The target was a signal transducing protein from Bacillota.

Target sequence: MLKNLIKNLLQAKWEIVFSTQNIEKYAKVKGKLLNNKIKIKTEMCSSGGGQGGGYGFATTYHILVRSEDIHKANEAIHSIC

Starting nanobody, numbered sequentially along the chain: QVQLVESGGGLVQPGGSLRLSCAASGFNIVDYEMTWVRQAPGKGPEWIAVIINEYSTPRTDSTKGRFTISRDNAKNTLYLQMTSLKPEDTALYYCAKEEKYDASLYYRGPGTQVTVSS

Predicted structure:
């Protein structure tokens, strides 16, 4: 019990820092995060209620970072190249 | 199963040009985010450019306007055209297949060395 509680407290939670339906913005924001050495995950959702994994017009792209990286991620996303 | 093999590197003088190739097997490159990454000795990786379906873009300002990513879907091959090469471009260049939902997990080839020197 205690070891599991400590493990849960040490595990980063993943939070969405950027969402878009624009593949250009998705690719550029993802690149900014990667080049700032921020671990990321992505989620892709299609309209119509199904879980999506494809790139398309109706696809929403979510980019997630670890909770500890949110401030660094926001700085990277909003920086002027 | 999944295999990426880079070629086209070498020694080149500043201002020169090279075209790198990345032959892919075990998957179709059109289905994934395909990227070029470079790494100088002792430094972290730098994502240079990505191609996703019909969309491509540089991912770093240091090579913007000088390097172009492209692909040939029939040959299942990714390319990086490099021009106006500088000594700072000296690195191991490799292509990578990025996972759609975890960009920290990717498959890469062994890379091809590019050395820009007088």
């Amino acid at each position: 019990m205690l070891k599991n509680l400590i493990k849960n407290l040490l595990q980063a939670k993943w939070e969405i820092v950027f969402s878009t339906q624009n593949i250009e913005k998705y690719a550029k924001v993802k690149g900014k995060l990667l080049n700032n050495k921020i671990k990321i995950k992505t989620e892709m959702c299609s309209s119509g209620g199904g879980q999506g994994g494809g790139y398309g017009f109706a696809t929403t792209y979510h980019i997630l970072v670890r909770s500890e990286d949110i401030h660094k991620a926001n700085e990277a996303i909003h920086s002027i190249c | 199963q999944v295999q990426l093999v880079e070629s086209g590197g070498g020694l080149v003088q500043p201002g020169g040009s090279l075209r790198l190739s990345c032959a892919a097997s075990g998957f179709n490159i059109v289905d994934y985010e395909m990227t070029w990454v470079r790494q100088a000795p002792g430094k972290g990786p730098e994502w240079i450019a990505v191609i996703i379906n019909e969309y491509s873009t540089p991912r770093t300002d240091s090579t913007k306007g000088r390097f172009t990513i492209s692909r040939d879907n029939a040959k299942n091959t990714l390319y990086l055209q490099m021009t106006s090469l500088k000594p700072e471009d000296t690195a191991l260049y490799y292509c990578a297949k990025e996972e759609k939902y975890d960009a920290s997990l990717y498959y890469r080839g062994p890379g091809t060395q590019v050395t820009v020197s007088s």

All structures and binding changes described here are computational predictions, not experimental observations.

The first candidate changed K to S at position 100, in the binder's CDR3 loop, and was predicted to bind far more weakly than the starting design, which served as the template. The lysine had rested against target Y55 while its backbone hydrogen-bonded to target T42. With serine, the binder could not be placed reliably. Serine has the same backbone groups, so the long, basic side chain probably mattered.

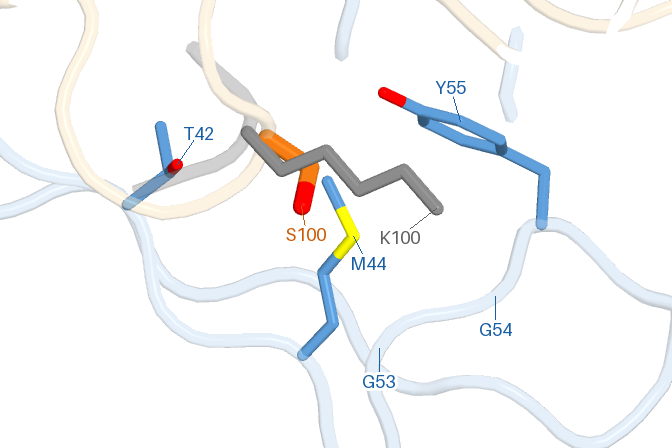
K to S at position 100 is overlaid on the earlier pose near target T42 and Y55, with the old side chain gray, the new one orange and target residues blue. The close-ups each come from a single predicted structure, whose polar contacts are dashed; the text counts only contacts that most of the models share.

Three CDR3 substitutions came next: E to D at position 98, E to D at position 99 and D to K at position 102. The predicted effect was strongly negative. Binder E98 had formed a salt bridge with target K30, whereas E99 and D102 had only grazed the target. No dependable binding arrangement emerged. The shorter D98 may have failed to reach K30, but its effect could not be separated from the others.

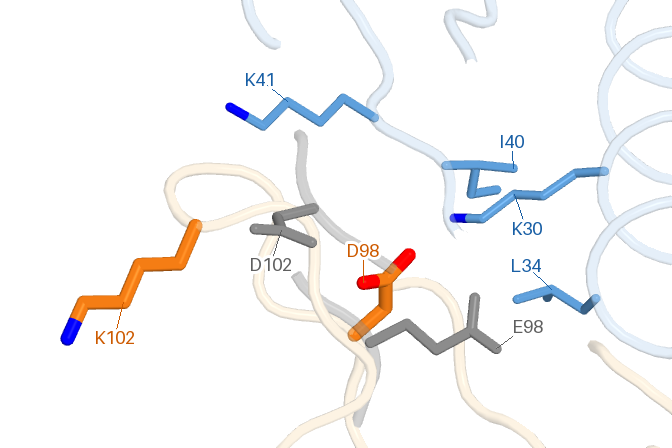
D to K at position 102 and E to D at position 98 are overlaid on the earlier pose near target K30, L34, I40 and K41.

Changing T to N at position 57 in CDR2, with Y to D at position 101 and D to Y at position 102 in CDR3, was predicted to impair binding severely. Binder T57 had leaned on target K28, and the two CDR3 residues had brushed the target strand around K41 and T42. The candidate's placement was too uncertain to reveal which change did the damage.

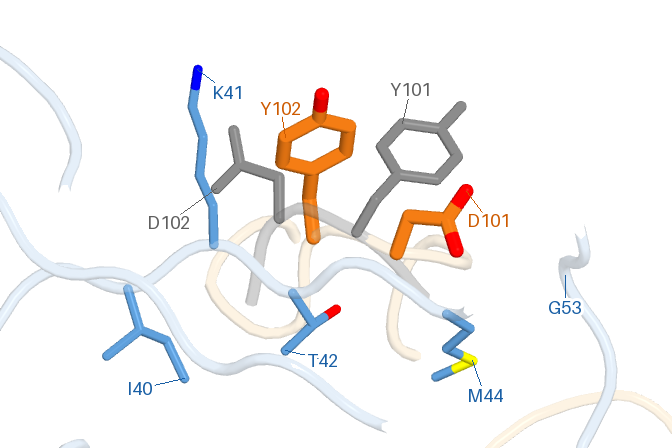
D to Y at position 102 and Y to D at position 101 are overlaid on the earlier pose near target I40, K41 and T42.

A candidate with Y to V at position 55, in CDR2, was predicted to bind more tightly. The binder's tyrosine had lain against I23, E24 and A27 on a target helix. Valine kept the I23 and E24 contacts, and binder R59 gained a hydrogen bond to the backbone of target A27. A compact hydrophobic side chain may have let the loop settle better against the helix. This candidate became the template.

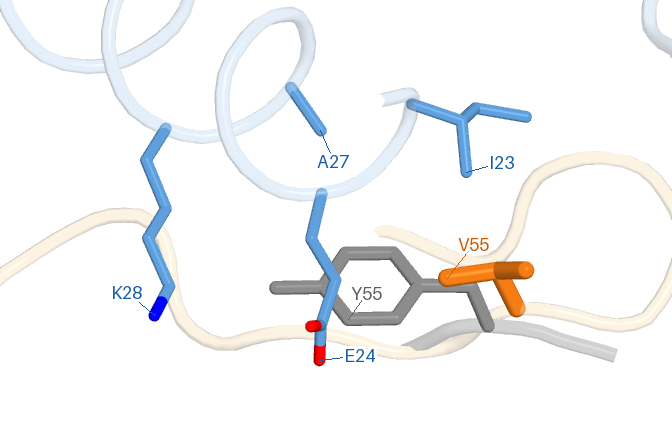
Y to V at position 55 is shown beside target I23, E24, A27 and K28.

Substituting Y to H at position 101 gave a predicted loss. In the new template, binder Y101 had made a backbone-to-backbone hydrogen bond with target T42, hydrogen-bonded to the backbone of target G52 and rested on target G53. Histidine only skimmed target K41 and T42, suggesting that its smaller ring could not span the gap from strand to loop. The tyrosine was kept.

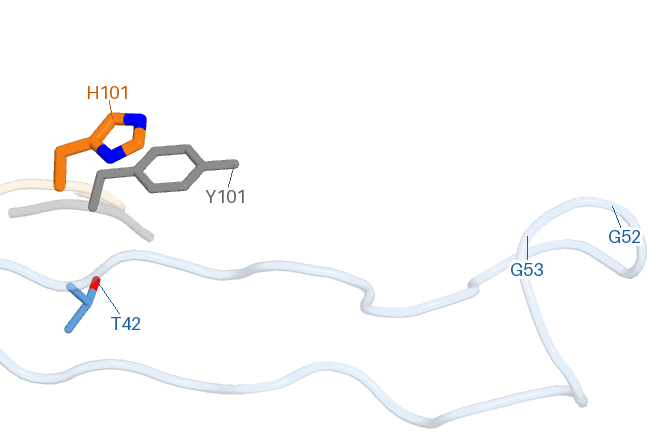
Y to H at position 101 is shown with target T42, G52 and G53.

The next candidate combined E to G at position 33 in CDR1, T to V at position 57 and A to G at position 103 in CDR3. It was expected to be a much weaker binder. Binder E33 had hydrogen-bonded to target Y26 and Y55 and paired with target K30. Binder T57 had touched target K28, and A103 had met target L34 and I40. No credible complex remained. Losing the glutamate's network was a plausible cause, though it was not isolated here.

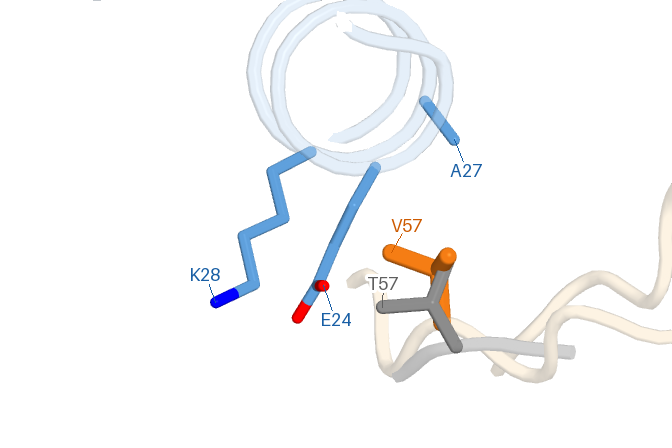
T to V at position 57 is shown beside target E24, A27 and K28.

Together, N to D at position 53 and S to Y at position 56 in CDR2, plus K to G at position 100, produced a large predicted loss. Binder positions 53 and 100 both lost their contact with target Y55, and binder E33 stopped nestling against it. The new Y56 merely grazed target E24, as serine had. Binder G100 still bonded to target T42 through its backbone, although Y101 no longer did. The loss of support around target Y55 offered a likely explanation.

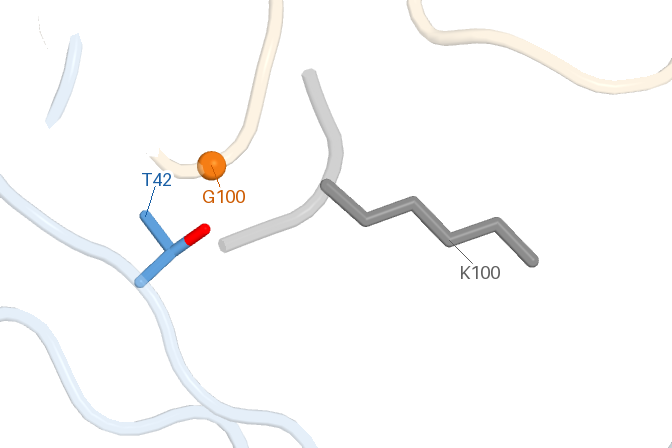
K to G at position 100 is shown near target T42, with the old binder overlaid on the new pose.

Another candidate carried T to V at position 57, P to T at position 58 and K to R at position 100, a combination predicted to improve binding. In CDR2, V57 reached target E24 and A27 as well as K28, plausibly because a methyl group suited this helix face better than threonine's hydroxyl. Binder T58 made no lasting contact, where proline had brushed target K28. Binder R100 kept the lysine's bonds to target T42 and G53, added a backbone-to-backbone bond with T42, and lay against target M44 instead of Y55.

Elsewhere, binder E98 settled against target K30, and the backbone of E99 hydrogen-bonded to it. Binder R59 no longer sat near that lysine's repelling charge, but lost its bond to target N35, while binder Y101 lost its bond to target T42. No single substitution could be credited, and all three passed into the new template.

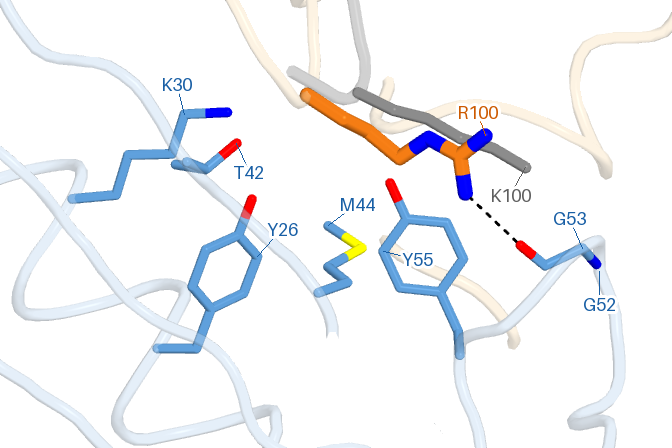
K to R at position 100 is shown among target K30, T42, M44, G53 and Y55.

Trimming I to V at position 52, in CDR2, left predicted binding about the same. Isoleucine had touched target I23, Y26 and Y55, and valine, one carbon smaller, gave up only Y26. That contact appeared dispensable while the other hydrophobic contacts held. The template kept I52.

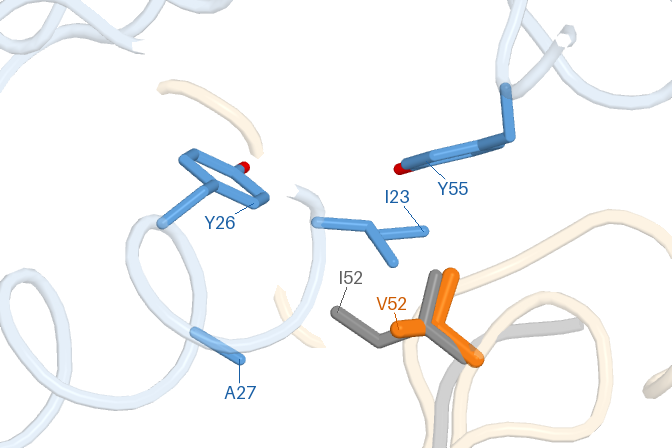
I to V at position 52 is shown with target I23, Y26, A27 and Y55.

With R to I at position 59, in CDR2, the nanobody was predicted to bind far more weakly. Arginine had hydrogen-bonded to the backbone of target A27 and lain over target G31. Isoleucine, whose side chain cannot hydrogen-bond, kept the G31 contact and bonded to target K28 through its backbone, while binder D61 gained a salt bridge to K28. However, binder E33 and I52 both lost their hold on target Y55, which probably outweighed these additions.

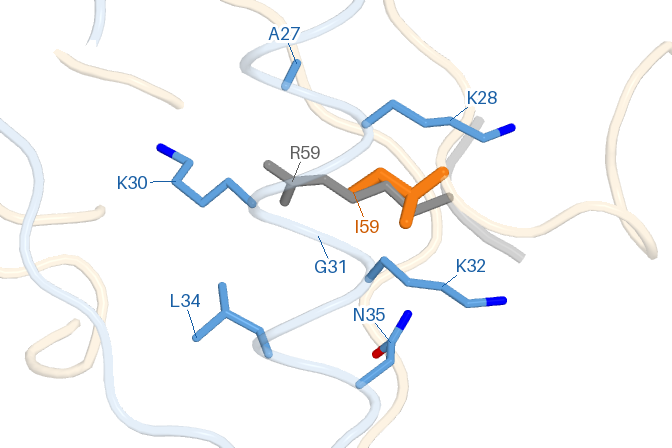
R to I at position 59 is shown beside target A27, K28 and G31.

The predicted effect of N to S at position 53, R to P at position 59 and R to W at position 100 was strongly negative. The original binder residues had hydrogen-bonded to the target backbone at Y55, A27 and G53, respectively. The candidate had no trustworthy placement. Proline's rigidity or tryptophan's bulk could have been disruptive, but the cause stayed unresolved.

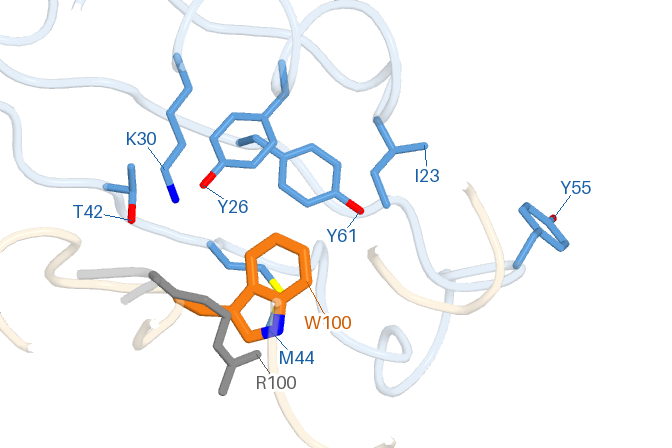
R to W at position 100 is shown among target Y26, K30, T42, M44 and Y55.

A CDR3 candidate with E to L at position 98, Y to H at position 101 and A to W at position 103 was expected to be a far weaker binder. Binder E98 had sat against target K30, while Y101 had lightly touched target K41 and T42, and A103 target L34 and I40. No convincing complex was found. Removing an acid beside a lysine and crowding the alanine's site were both possible reasons.

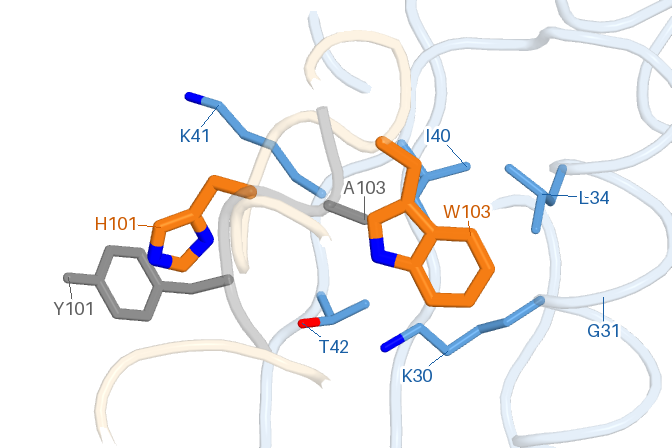
A to W at position 103 and Y to H at position 101 are shown near target L34, I40, K41 and T42.

Changing R to L at position 100, D to E at position 102 and A to G at position 103 was predicted to impair binding greatly. Leucine kept none of the arginine's contacts with target T42, M44 and G53, and binder E99 lost its bond to target K30. Binder E102 made no persistent contact, and G103 just skimmed target I40. Those two positions had been peripheral already, so position 100 was the likeliest cause, though an unproven one.

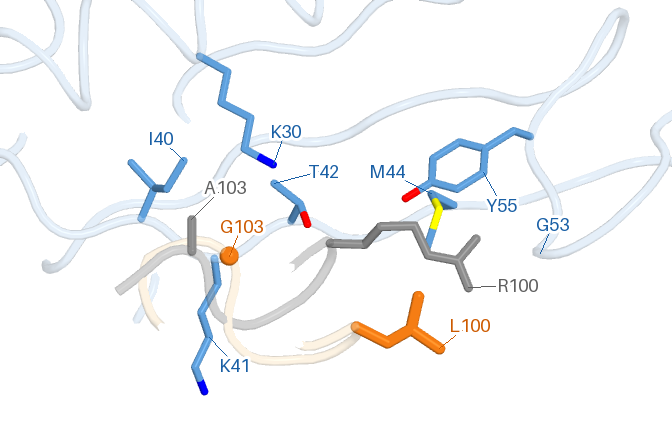
R to L at position 100 and A to G at position 103 are shown with target K30, I40, T42, M44 and G53.

The single substitution E to I at position 33 brought a large predicted loss. Glutamate had fitted against target Y26 and Y55, hydrogen-bonding to both while forming a salt bridge with target K30. Isoleucine could supply neither the bonds nor the charge, and the binder's position became uncertain. Hydrophobic surface alone seemed insufficient here, despite the neighboring aromatic rings.

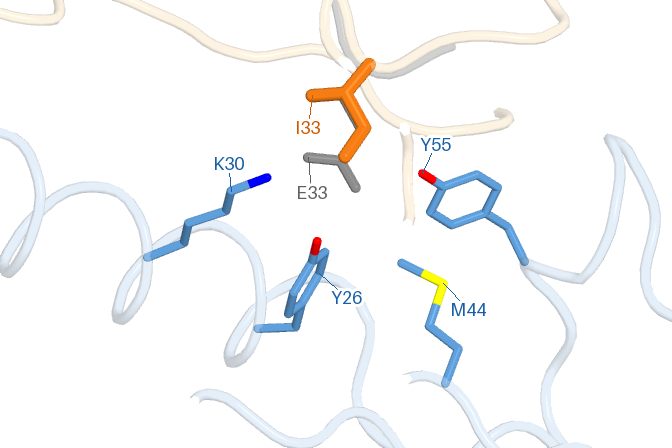
E to I at position 33 is overlaid on the earlier pose near target Y26, K30 and Y55.

A candidate bearing R to W at position 59 was predicted to bind much more weakly. Tryptophan preserved the bond to the backbone of target A27 and spread over target A27, G31 and L34, while binder D102 gained contact with target K41. Yet binder E98 and E99 lost their contacts with target K30, and R100 lost its backbone-to-backbone bond with target T42. Broader contact on the helix apparently came at the expense of CDR3.

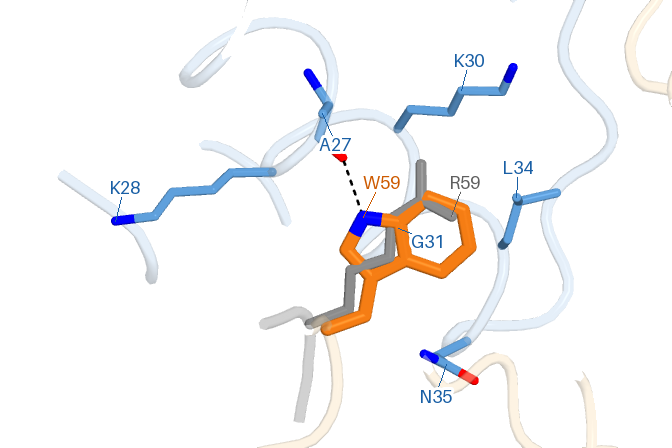
R to W at position 59 is shown beside target A27, G31 and L34.

Lengthening D to E at position 31, in CDR1, had an essentially neutral predicted effect. Aspartate had only brushed target G52 and Y55, and glutamate brushed Y55 alone. A swap that preserved charge at the rim presumably had little to disturb. The template retained D31.

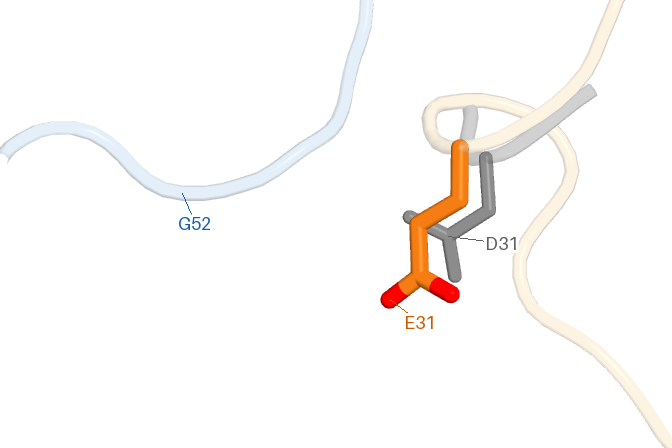
D to E at position 31 is shown near target G52.

Combining V to Y at position 55, R to I at position 100 and Y to G at position 101 was predicted to impair binding severely. Binder V55 had fitted against target I23 and E24, R100 had engaged target T42, M44 and G53, and Y101 had grazed the target strand. No reliable placement survived. Tyrosine at binder position 55 had already fared worse than valine, and the CDR3 changes probably added to the cost.

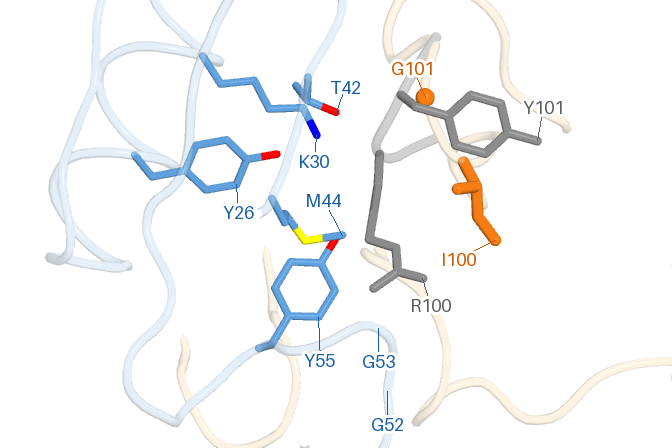
R to I at position 100 and Y to G at position 101 are shown with target T42, M44, G53 and Y55.

A candidate with I to L at position 52, R to Q at position 59 and, in CDR3, S to K at position 104 was expected to be a much weaker binder. The nanobody shifted on the target. Binder L52 kept target I23 but lost Y26 and Y55, while binder E33 lost its close fit to both tyrosines and its bond to Y55. Binder Q59 retained the arginine's contacts, and position 104 stayed uninvolved. New backbone bonds from binder Q59 to target N35 and from binder P45 to target K37 apparently could not compensate.

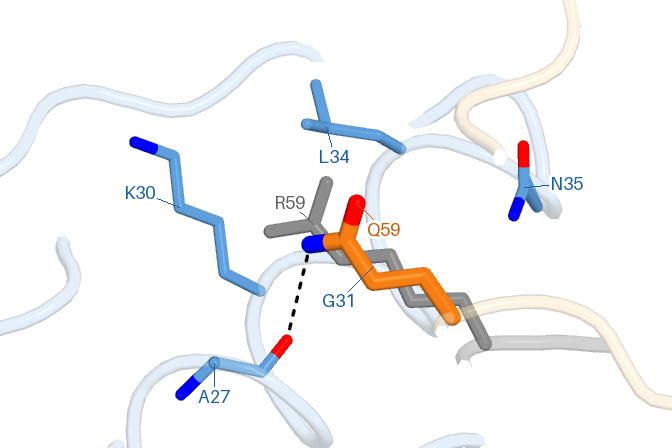
R to Q at position 59 is shown beside target A27, G31 and N35.

For E to D at position 33, the predicted effect was strongly negative. Aspartate kept the salt bridge with target K30 and the hydrogen bond to target Y55, but lost the bond to target Y26 and the snug contact with both rings. Binder E98 and E99 also let go of K30, and binder R59 again lay near its positive charge. The site therefore seemed to require glutamate's length as well as its charge.

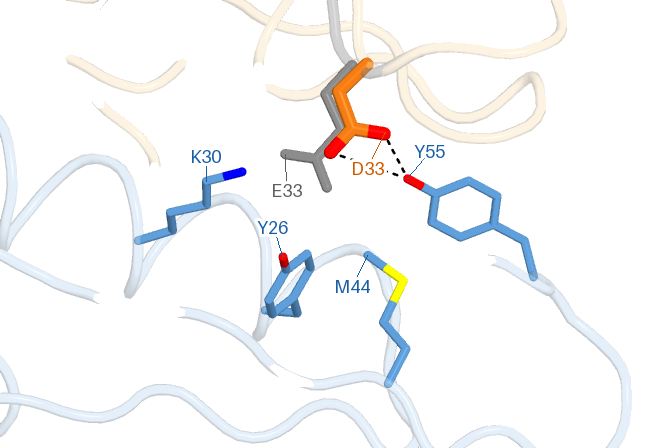
E to D at position 33 is shown with target Y26, K30, M44 and Y55.

The best design overall carried Y to V at position 55, T to V at position 57, P to T at position 58 and K to R at position 100. It was predicted to bind far more tightly than the starting nanobody, with moderate confidence in the modelled interface.

Final sequence: QVQLVESGGGLVQPGGSLRLSCAASGFNIVDYEMTWVRQAPGKGPEWIAVIINEVSVTRTDSTKGRFTISRDNAKNTLYLQMTSLKPEDTALYYCAKEERYDASLYYRGPGTQVTVSS

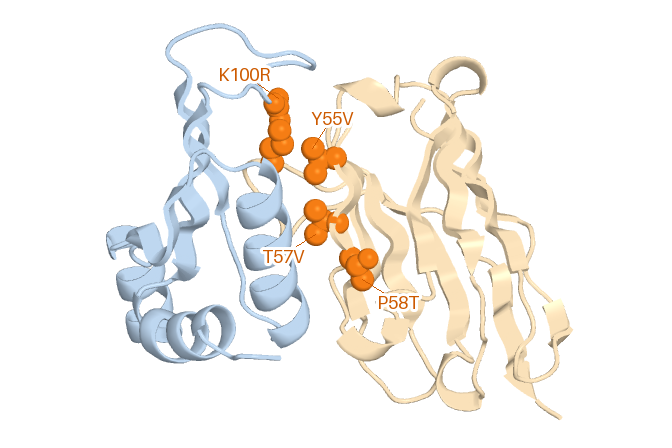
The whole final complex is shown with the target pale blue, the binder pale orange and side chains that differ from the start as orange spheres.

The predictions favored a binder that held target Y26, K30 and Y55 through a glutamate at position 33, where neither a shorter acid nor isoleucine would serve. A branched hydrophobic residue at binder position 52, isoleucine or valine, supported that patch. In the best design, binder N53 also bonded to the backbone of target Y55, and binder E98 and E99 engaged target K30.

Along the target helix, the predictions preferred a compact valine to tyrosine at binder position 55, and arginine to isoleucine or tryptophan at position 59. Valine at position 57 fitted too, though it was never tested alone. The binder's framework residue W47 met target L34 and N35 but was never varied. Facing target T42, M44 and G53, binder position 100 did best with a long, basic side chain, arginine in the best design. Every candidate with a small or hydrophobic residue there showed a large predicted loss, although only serine was tested by itself.

The changes to avoid were those that loosened the binder's hold on the two target tyrosines or drew CDR3 away from target K30 and T42. Such candidates were predicted to bind more weakly even when they gained contacts elsewhere.